Designing a minibinder against a putative integral membrane protein from Treponema

The target, a putative integral membrane protein from Treponema: MLKKILKWIPSIFIASCSFYLSSQEHLEHMPSFWNADKVVHFFCYSGFCFFTAFACNIKSYKKVWLPLLIISLWGISDEIHQSFVPGRSASVFDWMADTLGALLGALVYVKFVSLVSNWLKAKH

The starting binder, 73 residues long: NLLEKLQIASVKEMIKDIILLFKVEKELEKKLNKKEVQREVQKLIIQILIKIFKRQFIIAIVQIEEEVEEEEQ

In silico complex, binder last:
Amino acid sequence: MLKKILKWIPSIFIASCSFYLSSQEHLEHMPSFWNADKVVHFFCYSGFCFFTAFACNIKSYKKVWLPLLIISLWGISDEIHQSFVPGRSASVFDWMADTLGALLGALVYVKFVSLVSNWLKAKH
Amino acid sequence: NLLEKLQIASVKEMIKDIILLFKVEKELEKKLNKKEVQREVQKLIIQILIKIFKRQFIIAIVQIEEEVEEEEQ
Repeated sequence: MLKKILKWIPSIFIASCSFYLSSQEHLEHMPSFWNADKVVHFFCYSGFCFFTAFACNIKSYKKVWLPLLIISLWGISDEIHQSFVPGRSASVFDWMADTLGALLGALVYVKFVSLVSNWLKAKH
Repeated sequence: NLLEKLQIASVKEMIKDIILLFKVEKELEKKLNKKEVQREVQKLIIQILIKIFKRQFIIAIVQIEEEVEEEEQ
């Protein structure tokens, strides 16, 4: 039980960091969530979904939908939150980049598990 | 067990990083304007996330090892 709860803490930390940065008032010349372009959104959400896939303990490509759904829903809520922050605006394109990044992260996680598992079984 | 010990250590490091982040943010506010403080805080957050990501690779390997050992029994 405790082990499962601890698996989610990294994802919760990343979600909290995302919320904190989204909550900051946008000052002149401060352009985005991570002070960066859509590429940063893509890779940040890839890592976010990788951690979430770990927490969900997924092992097959058939189950990638679960962490992807969780992260995509978070992305929607974050965009809605941004629409209430002065100087920030919601963007469907940011959400799309986030979701595509999340898909990559989940796919990478499953491949990582497969590679490590095969390597360990071969070592005996 | 080792997996639980590693997970707990990761949580402790995250808490230390959060405390340090707030301390650094307050010190930067004394020296820099809001835009510069936000930029520096973002850099620190990214550095902290990279450290956590590296640690999570190790933890995931340990979890896979435990699962492989269980399958062999």

The site is mostly helical and hydrophobic. The binder's first helix meets the target around Lys3, Leu6, Ile9 and Phe13. Its second helix runs from target Tyr20 and Leu21, across the rings of Phe50, Phe51, Phe54 and Phe112, to a rim bearing Lys59 and Lys121. All structures and outcomes here are computed predictions, plausible but unconfirmed by experiment. Each variant mutates the running best, initially the starting binder.

What happens when Glu25, in the first helix, becomes Asp?

Prediction: Computed binding is about level, and Glu25 stays. Glutamate hydrogen bonds to target Tyr20, while the shorter aspartate hardly reaches it, suggesting that this bond contributes little.

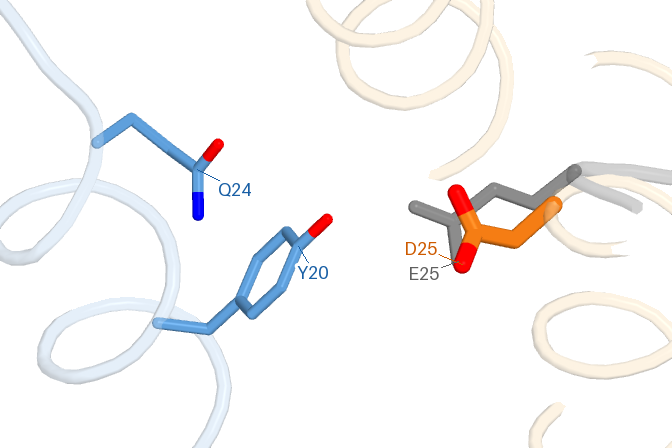
Glu25 to Asp, with the old side chain gray, the new one orange, and target Tyr20 and Gln24 blue. Only one of the repeated predictions is pictured each time, with dashes for its possible hydrogen bonds; some don't hold up in repeat predictions, and the text doesn't count them.

What does Gln42 to Tyr do in the second helix?

Prediction: It is predicted to be harmless, but brings no gain and is not kept. Either side chain rests on target Leu21, so the ring finds no new partner, and binder Gln38 loses its packing against target Gln24.

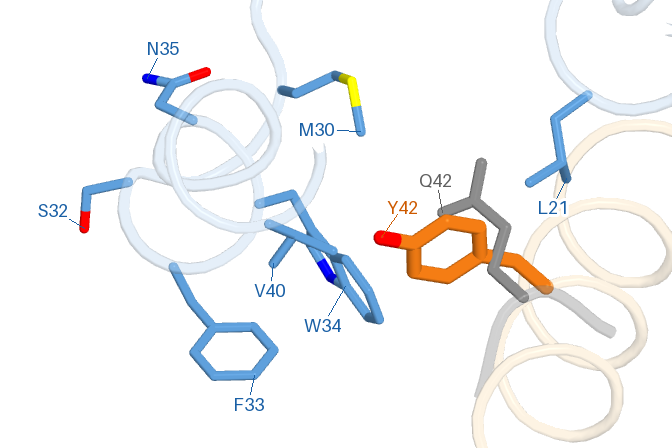
Gln42 to Tyr, with target residues including Leu21, Met30 and Trp34.

How about Gln42 to Trp together with Gln63 to Glu, farther along that helix?

Prediction: The pair scores below the running best and is dropped. Gln42 lay against target Leu21, while Gln63 hydrogen bonded to target Lys7 and Asn57 and touched Phe54. The variant cannot be placed reliably on the target, so contacts cannot explain the decline.

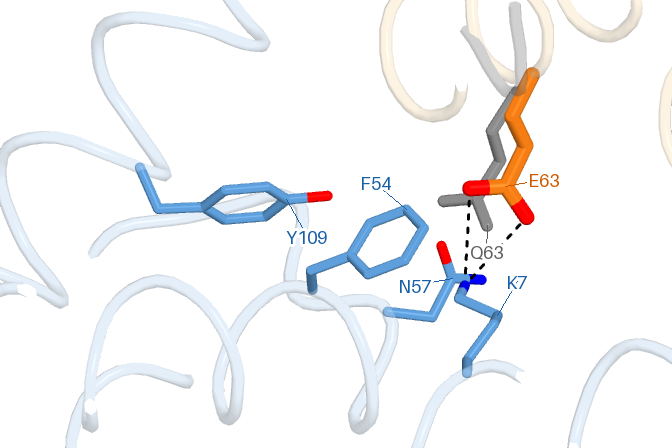
Gln63 to Glu, with target Lys7, Phe54, Asn57 and Tyr109.

What follows from Glu4 to Leu and Val11 to Thr in the first helix?

Prediction: Computed binding goes up, making this the running best. Leu4 keeps the contact with target Lys3 and adds Leu2. Val11 sat against target Ile9, whereas Thr11 only grazes Leu6 and Ile9. The new hydrophobic contact between leucines is a plausible cause, though neither mutation is tested alone.

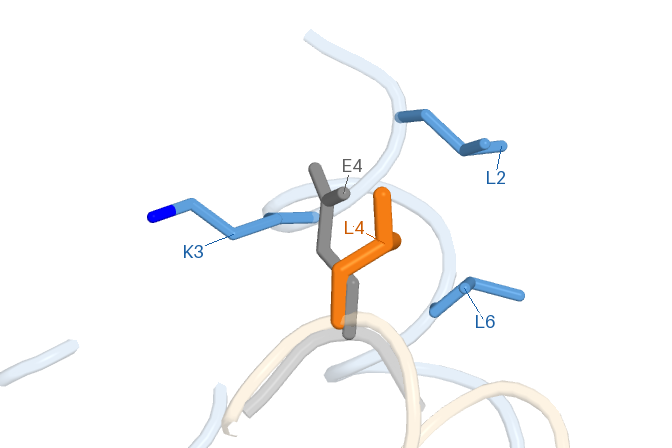
Glu4 to Leu, with target Leu2, Lys3 and Leu6.

What if Gln7 becomes Asn and Ile45 becomes Leu, one in each helix?

Prediction: This variant is predicted to bind more weakly and is set aside. The shorter Asn7 still touches target Leu6 but loses a hydrogen bond to the backbone of target Lys3. Leu45 keeps target Cys17 and Leu21 but gives up Tyr20, and binder Leu4 slips off target Leu2. Reach and branching may matter even when the chemistry is conserved.

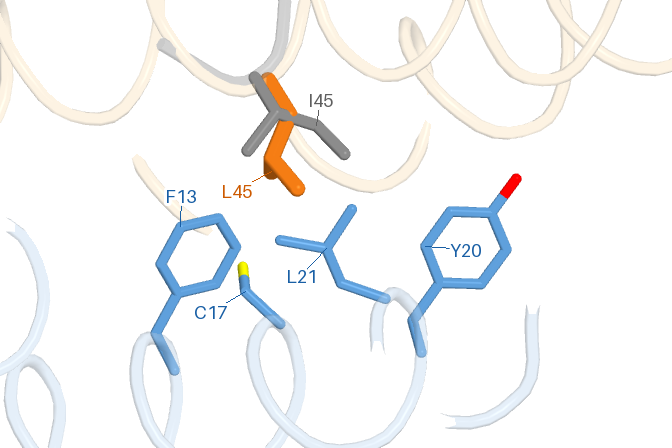
Ile45 to Leu, with target Phe13, Cys17, Tyr20 and Leu21.

How do Ala60 to Gln and Glu66 to Thr fare in the second helix?

Prediction: Together they are predicted to be harmful, and neither is kept. Gln60 adds target Tyr109 to alanine's partners, Phe54 and Phe112, but burying a polar amide among these rings may be costly. Thr66 loses a faint contact with target Lys3. Elsewhere, binder Met14, Lys35 and Phe53 part from target Phe13, Met30 and Phe50, respectively.

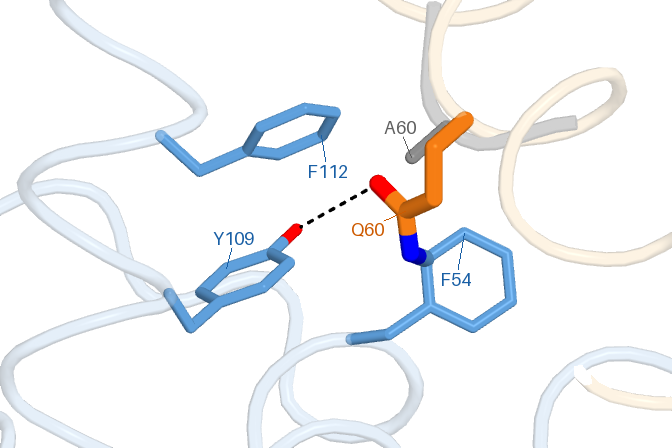
Ala60 to Gln, with target Phe54, Tyr109 and Phe112.

And Leu49 to Ile with Ile61 to Tyr, in the same helix?

Prediction: They score about even with the running best, which stands. Position 49 shifts from target Phe13 to Ile14, and position 61 from target Phe112 to Val116 and Trp119. This looks like a trade between comparable hydrophobic contacts.

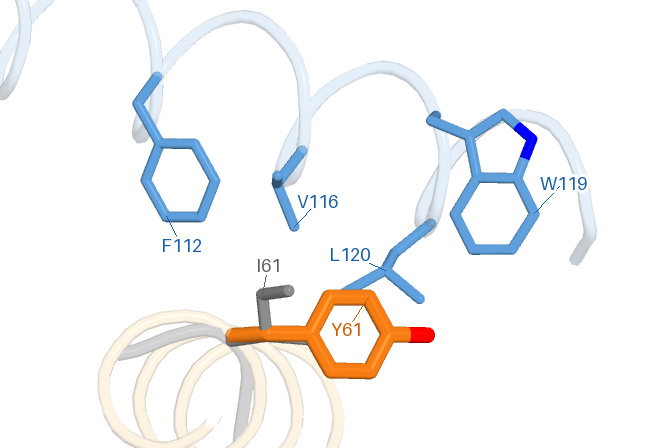
Ile61 to Tyr, with target Phe112, Val116, Trp119 and Leu120.

What comes of Met14 to Leu in the first helix, plus Lys35 to Ser, Ile52 to Met and Ala60 to Met in the second?

Prediction: The variant is predicted to bind more tightly, and all four mutations carry forward. Met60 keeps target Phe54 and Phe112 and also reaches Phe50, Phe51 and Tyr109. Met52 extends from target Phe13 to Pro10 and Ile14 as well.

The other two give up contacts. Leu14 retains target Phe13 but not Ile9 or Pro10. Ser35 merely brushes target Leu27, where lysine bonded to the backbone of target Glu28 and touched Met30. Among other losses, binder Glu25 no longer bonds to target Tyr20. The flexible, nonpolar methionines probably compensate by filling space between hydrophobic side chains, although no single mutation can be credited.

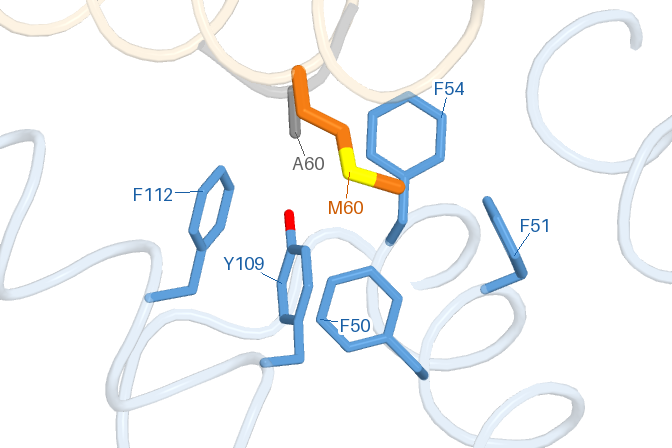
Ala60 to Met, with target Phe50, Phe51, Phe54, Tyr109 and Phe112.

What is the effect of Met52 to Lys alone?

Prediction: Computed binding goes down, so Met52 stays. Lysine holds on to target Pro10 but loses Phe13 and Ile14. It too is long and flexible, which suggests that its charged tip is what suits this nonpolar patch poorly.

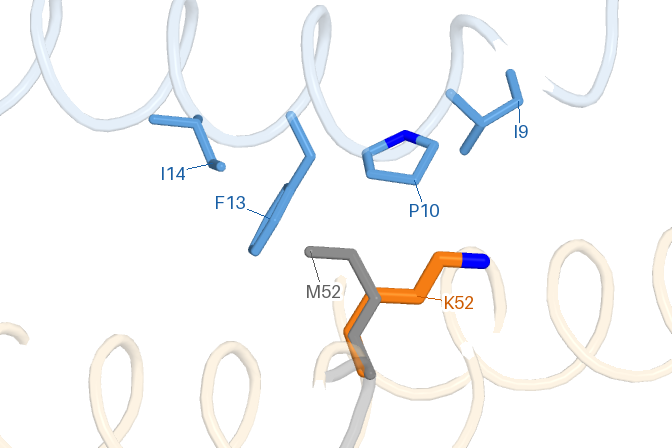
Met52 to Lys, with target Ile9, Pro10, Phe13 and Ile14.

What about reversing a charge, with Glu25 to Lys?

Prediction: The mutation is predicted to be helpful and joins the running best. Glu25 has no stable partner by now, Lys25 only skims target Tyr20, and binder Gln63 loses its hydrogen bond to target Asn57. These contacts do not explain the gain.

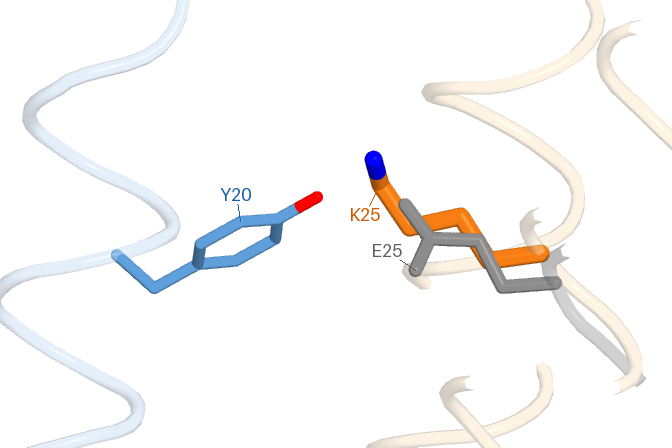
Glu25 to Lys, with target Tyr20.

How does the second helix respond to Phe53 to Gln, Ile64 to Thr, Glu65 to Ala and Val68 to Phe?

Prediction: The variant scores far below the running best and is discarded. Gln53 still meets target Phe51, and Thr64 still meets target Val113 and Val116, but both bring polar groups to hydrophobic surfaces, a likely cost. Thr64 and Phe68 lose target Ser117, and Ala65 nearly lets go of target Leu120. The salt bridge from binder Glu71 to target Lys121 also disappears. The blame cannot be apportioned among the four.

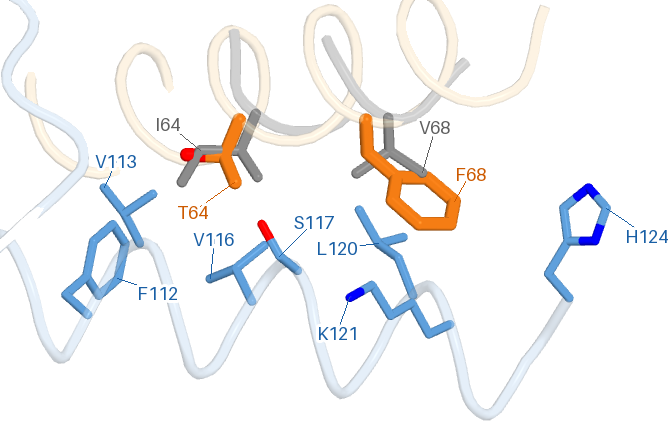
Ile64 to Thr and Val68 to Phe, with target residues including Val113, Val116, Ser117, Leu120 and Lys121.

Where do Phe53 to His and Met60 to Asp lead?

Prediction: Computed binding goes down sharply, and the running best stands. His53 remains against target Phe51, but Asp60 keeps only Phe112 of the target's aromatic cluster. A short, charged side chain probably leaves space unfilled and is costly to remove from water, though His53 may contribute too.

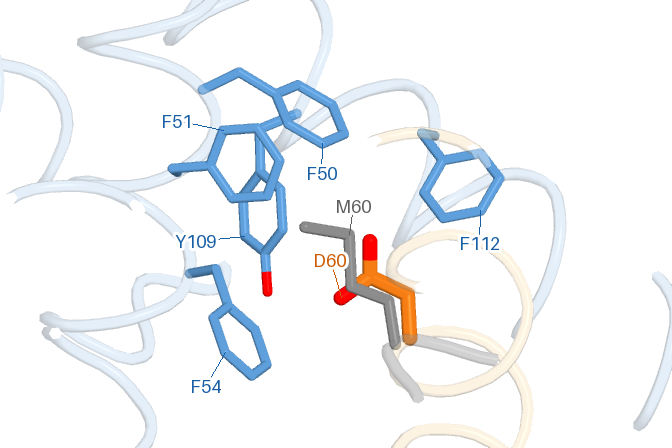
Met60 to Asp, with target Phe50, Phe51, Phe54, Tyr109 and Phe112.

What does Leu14 to Phe do in the first helix?

Prediction: This variant is predicted to bind far more weakly, so Leu14 remains. The ring lands on target Ile9 instead of Phe13, and distant binder Glu72 loses its hydrogen bond to target His124. Both methionine and leucine can reach target Phe13 from here, so the rigid ring may have an unsuitable shape despite being hydrophobic.

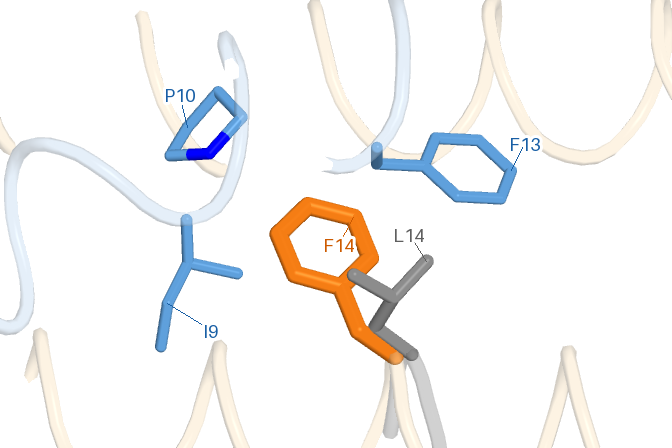
Leu14 to Phe, with target Ile9, Pro10 and Phe13.

And Glu72 to Arg, near the end of the second helix?

Prediction: Computed binding hardly moves, and Glu72 is retained. Arginine still lies against target His124 but lacks glutamate's hydrogen bond to it, so that bond appears dispensable.

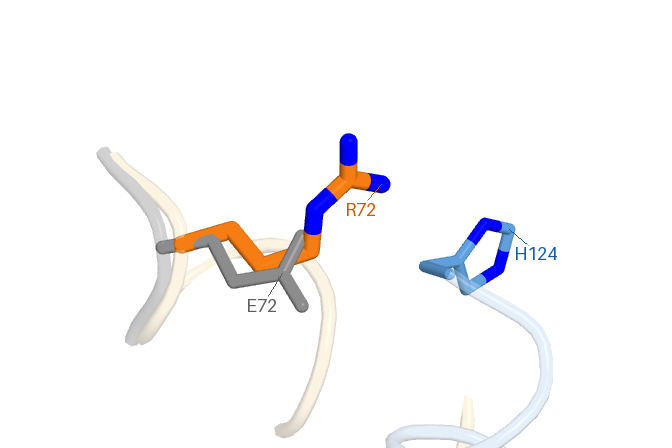
Glu72 to Arg, with target His124.

What happens when Leu49 to Phe accompanies Gln63 to Glu?

Prediction: The pair scores above the running best and replaces it. Phe49 leaves target Phe13 for Ile14 and Phe51, while binder Met52 trades target Ile14 for Phe51. Glu63 turns a hydrogen bond with target Lys7 into a salt bridge. Either aromatic packing or charge pairing could account for the gain. Glu63's presence here hints that Trp42 was the trouble in their earlier pairing, though the surrounding design has changed.

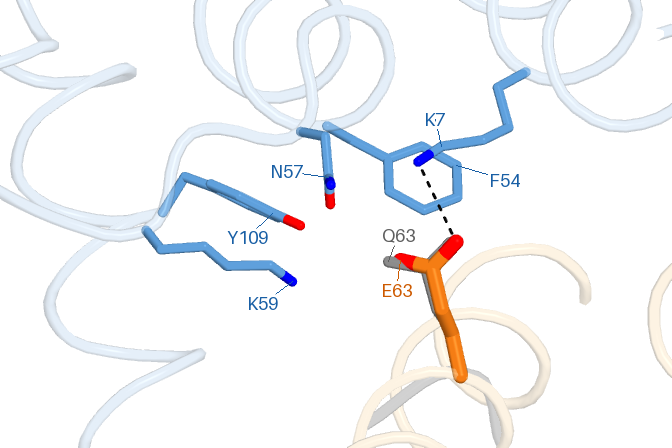
Gln63 to Glu, with target Lys7, Phe54, Asn57, Lys59 and Tyr109.

What results from Asn33 to Pro, in the connecting loop, with Phe49 to Met?

Prediction: The mutations are predicted to be harmless but offer no advantage, and are not adopted. Position 33 has no lasting target contact either way. Met49 exchanges target Ile14 and Phe51 for Phe13 and Cys17, while binder Phe53 picks up target Ile14. This area seems to accept several hydrophobic arrangements.

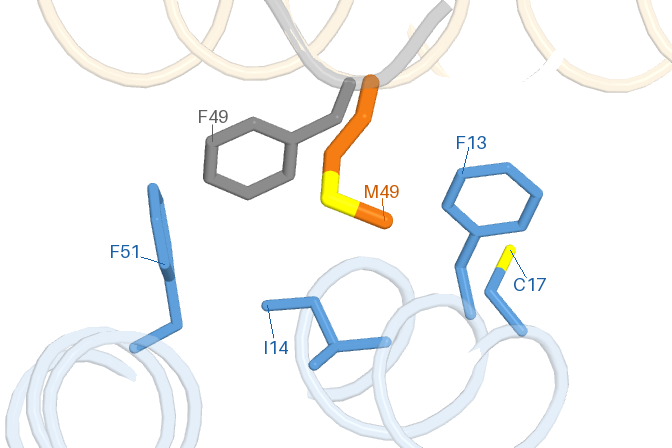
Phe49 to Met, with target Phe13, Ile14, Cys17 and Phe51.

The best design overall: NLLLKLQIASTKELIKDIILLFKVKKELEKKLNKSEVQREVQKLIIQIFIKMFKRQFIIMIVEIEEEVEEEEQ

It carries Glu4 to Leu, Val11 to Thr, Met14 to Leu, Glu25 to Lys, Lys35 to Ser, Leu49 to Phe, Ile52 to Met, Ala60 to Met and Gln63 to Glu. It is predicted to bind far more tightly than the start, with a confidently modelled interface.

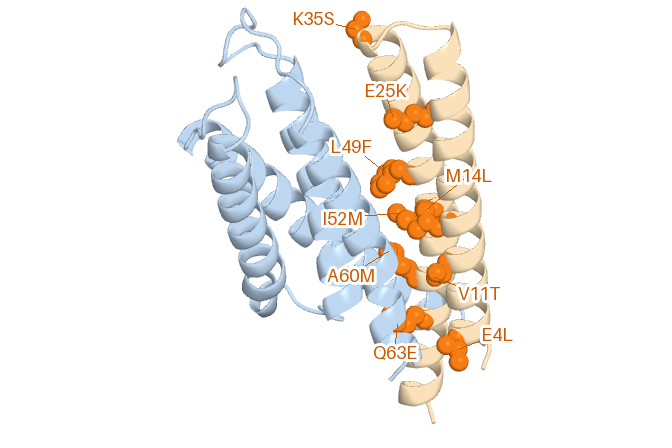
The final complex, with the target pale blue, the binder pale orange and side chains that differ from the start as orange spheres.

For this target, the predictions favor a well-fitted hydrophobic core. Binder Met60 supplies a long, flexible, nonpolar side chain to target Phe50, Phe51, Phe54, Tyr109 and Phe112, and binder Met52 does likewise near target Pro10 and Phe13. Around them, the favored binder has leucine at 4 and 14, isoleucine at 45 and 64, phenylalanine at 53, and phenylalanine or methionine at 49. At the rim, binder Glu63, Glu67 and Glu71 pair with target Lys7, Lys59 and Lys121, respectively. Lysine is favored at binder position 25 for unclear reasons.

The predictions argue most directly against lysine at binder position 52 and phenylalanine at 14. On the less certain evidence of combined mutations, they also discourage polar or charged side chains at 53, 60 and 64.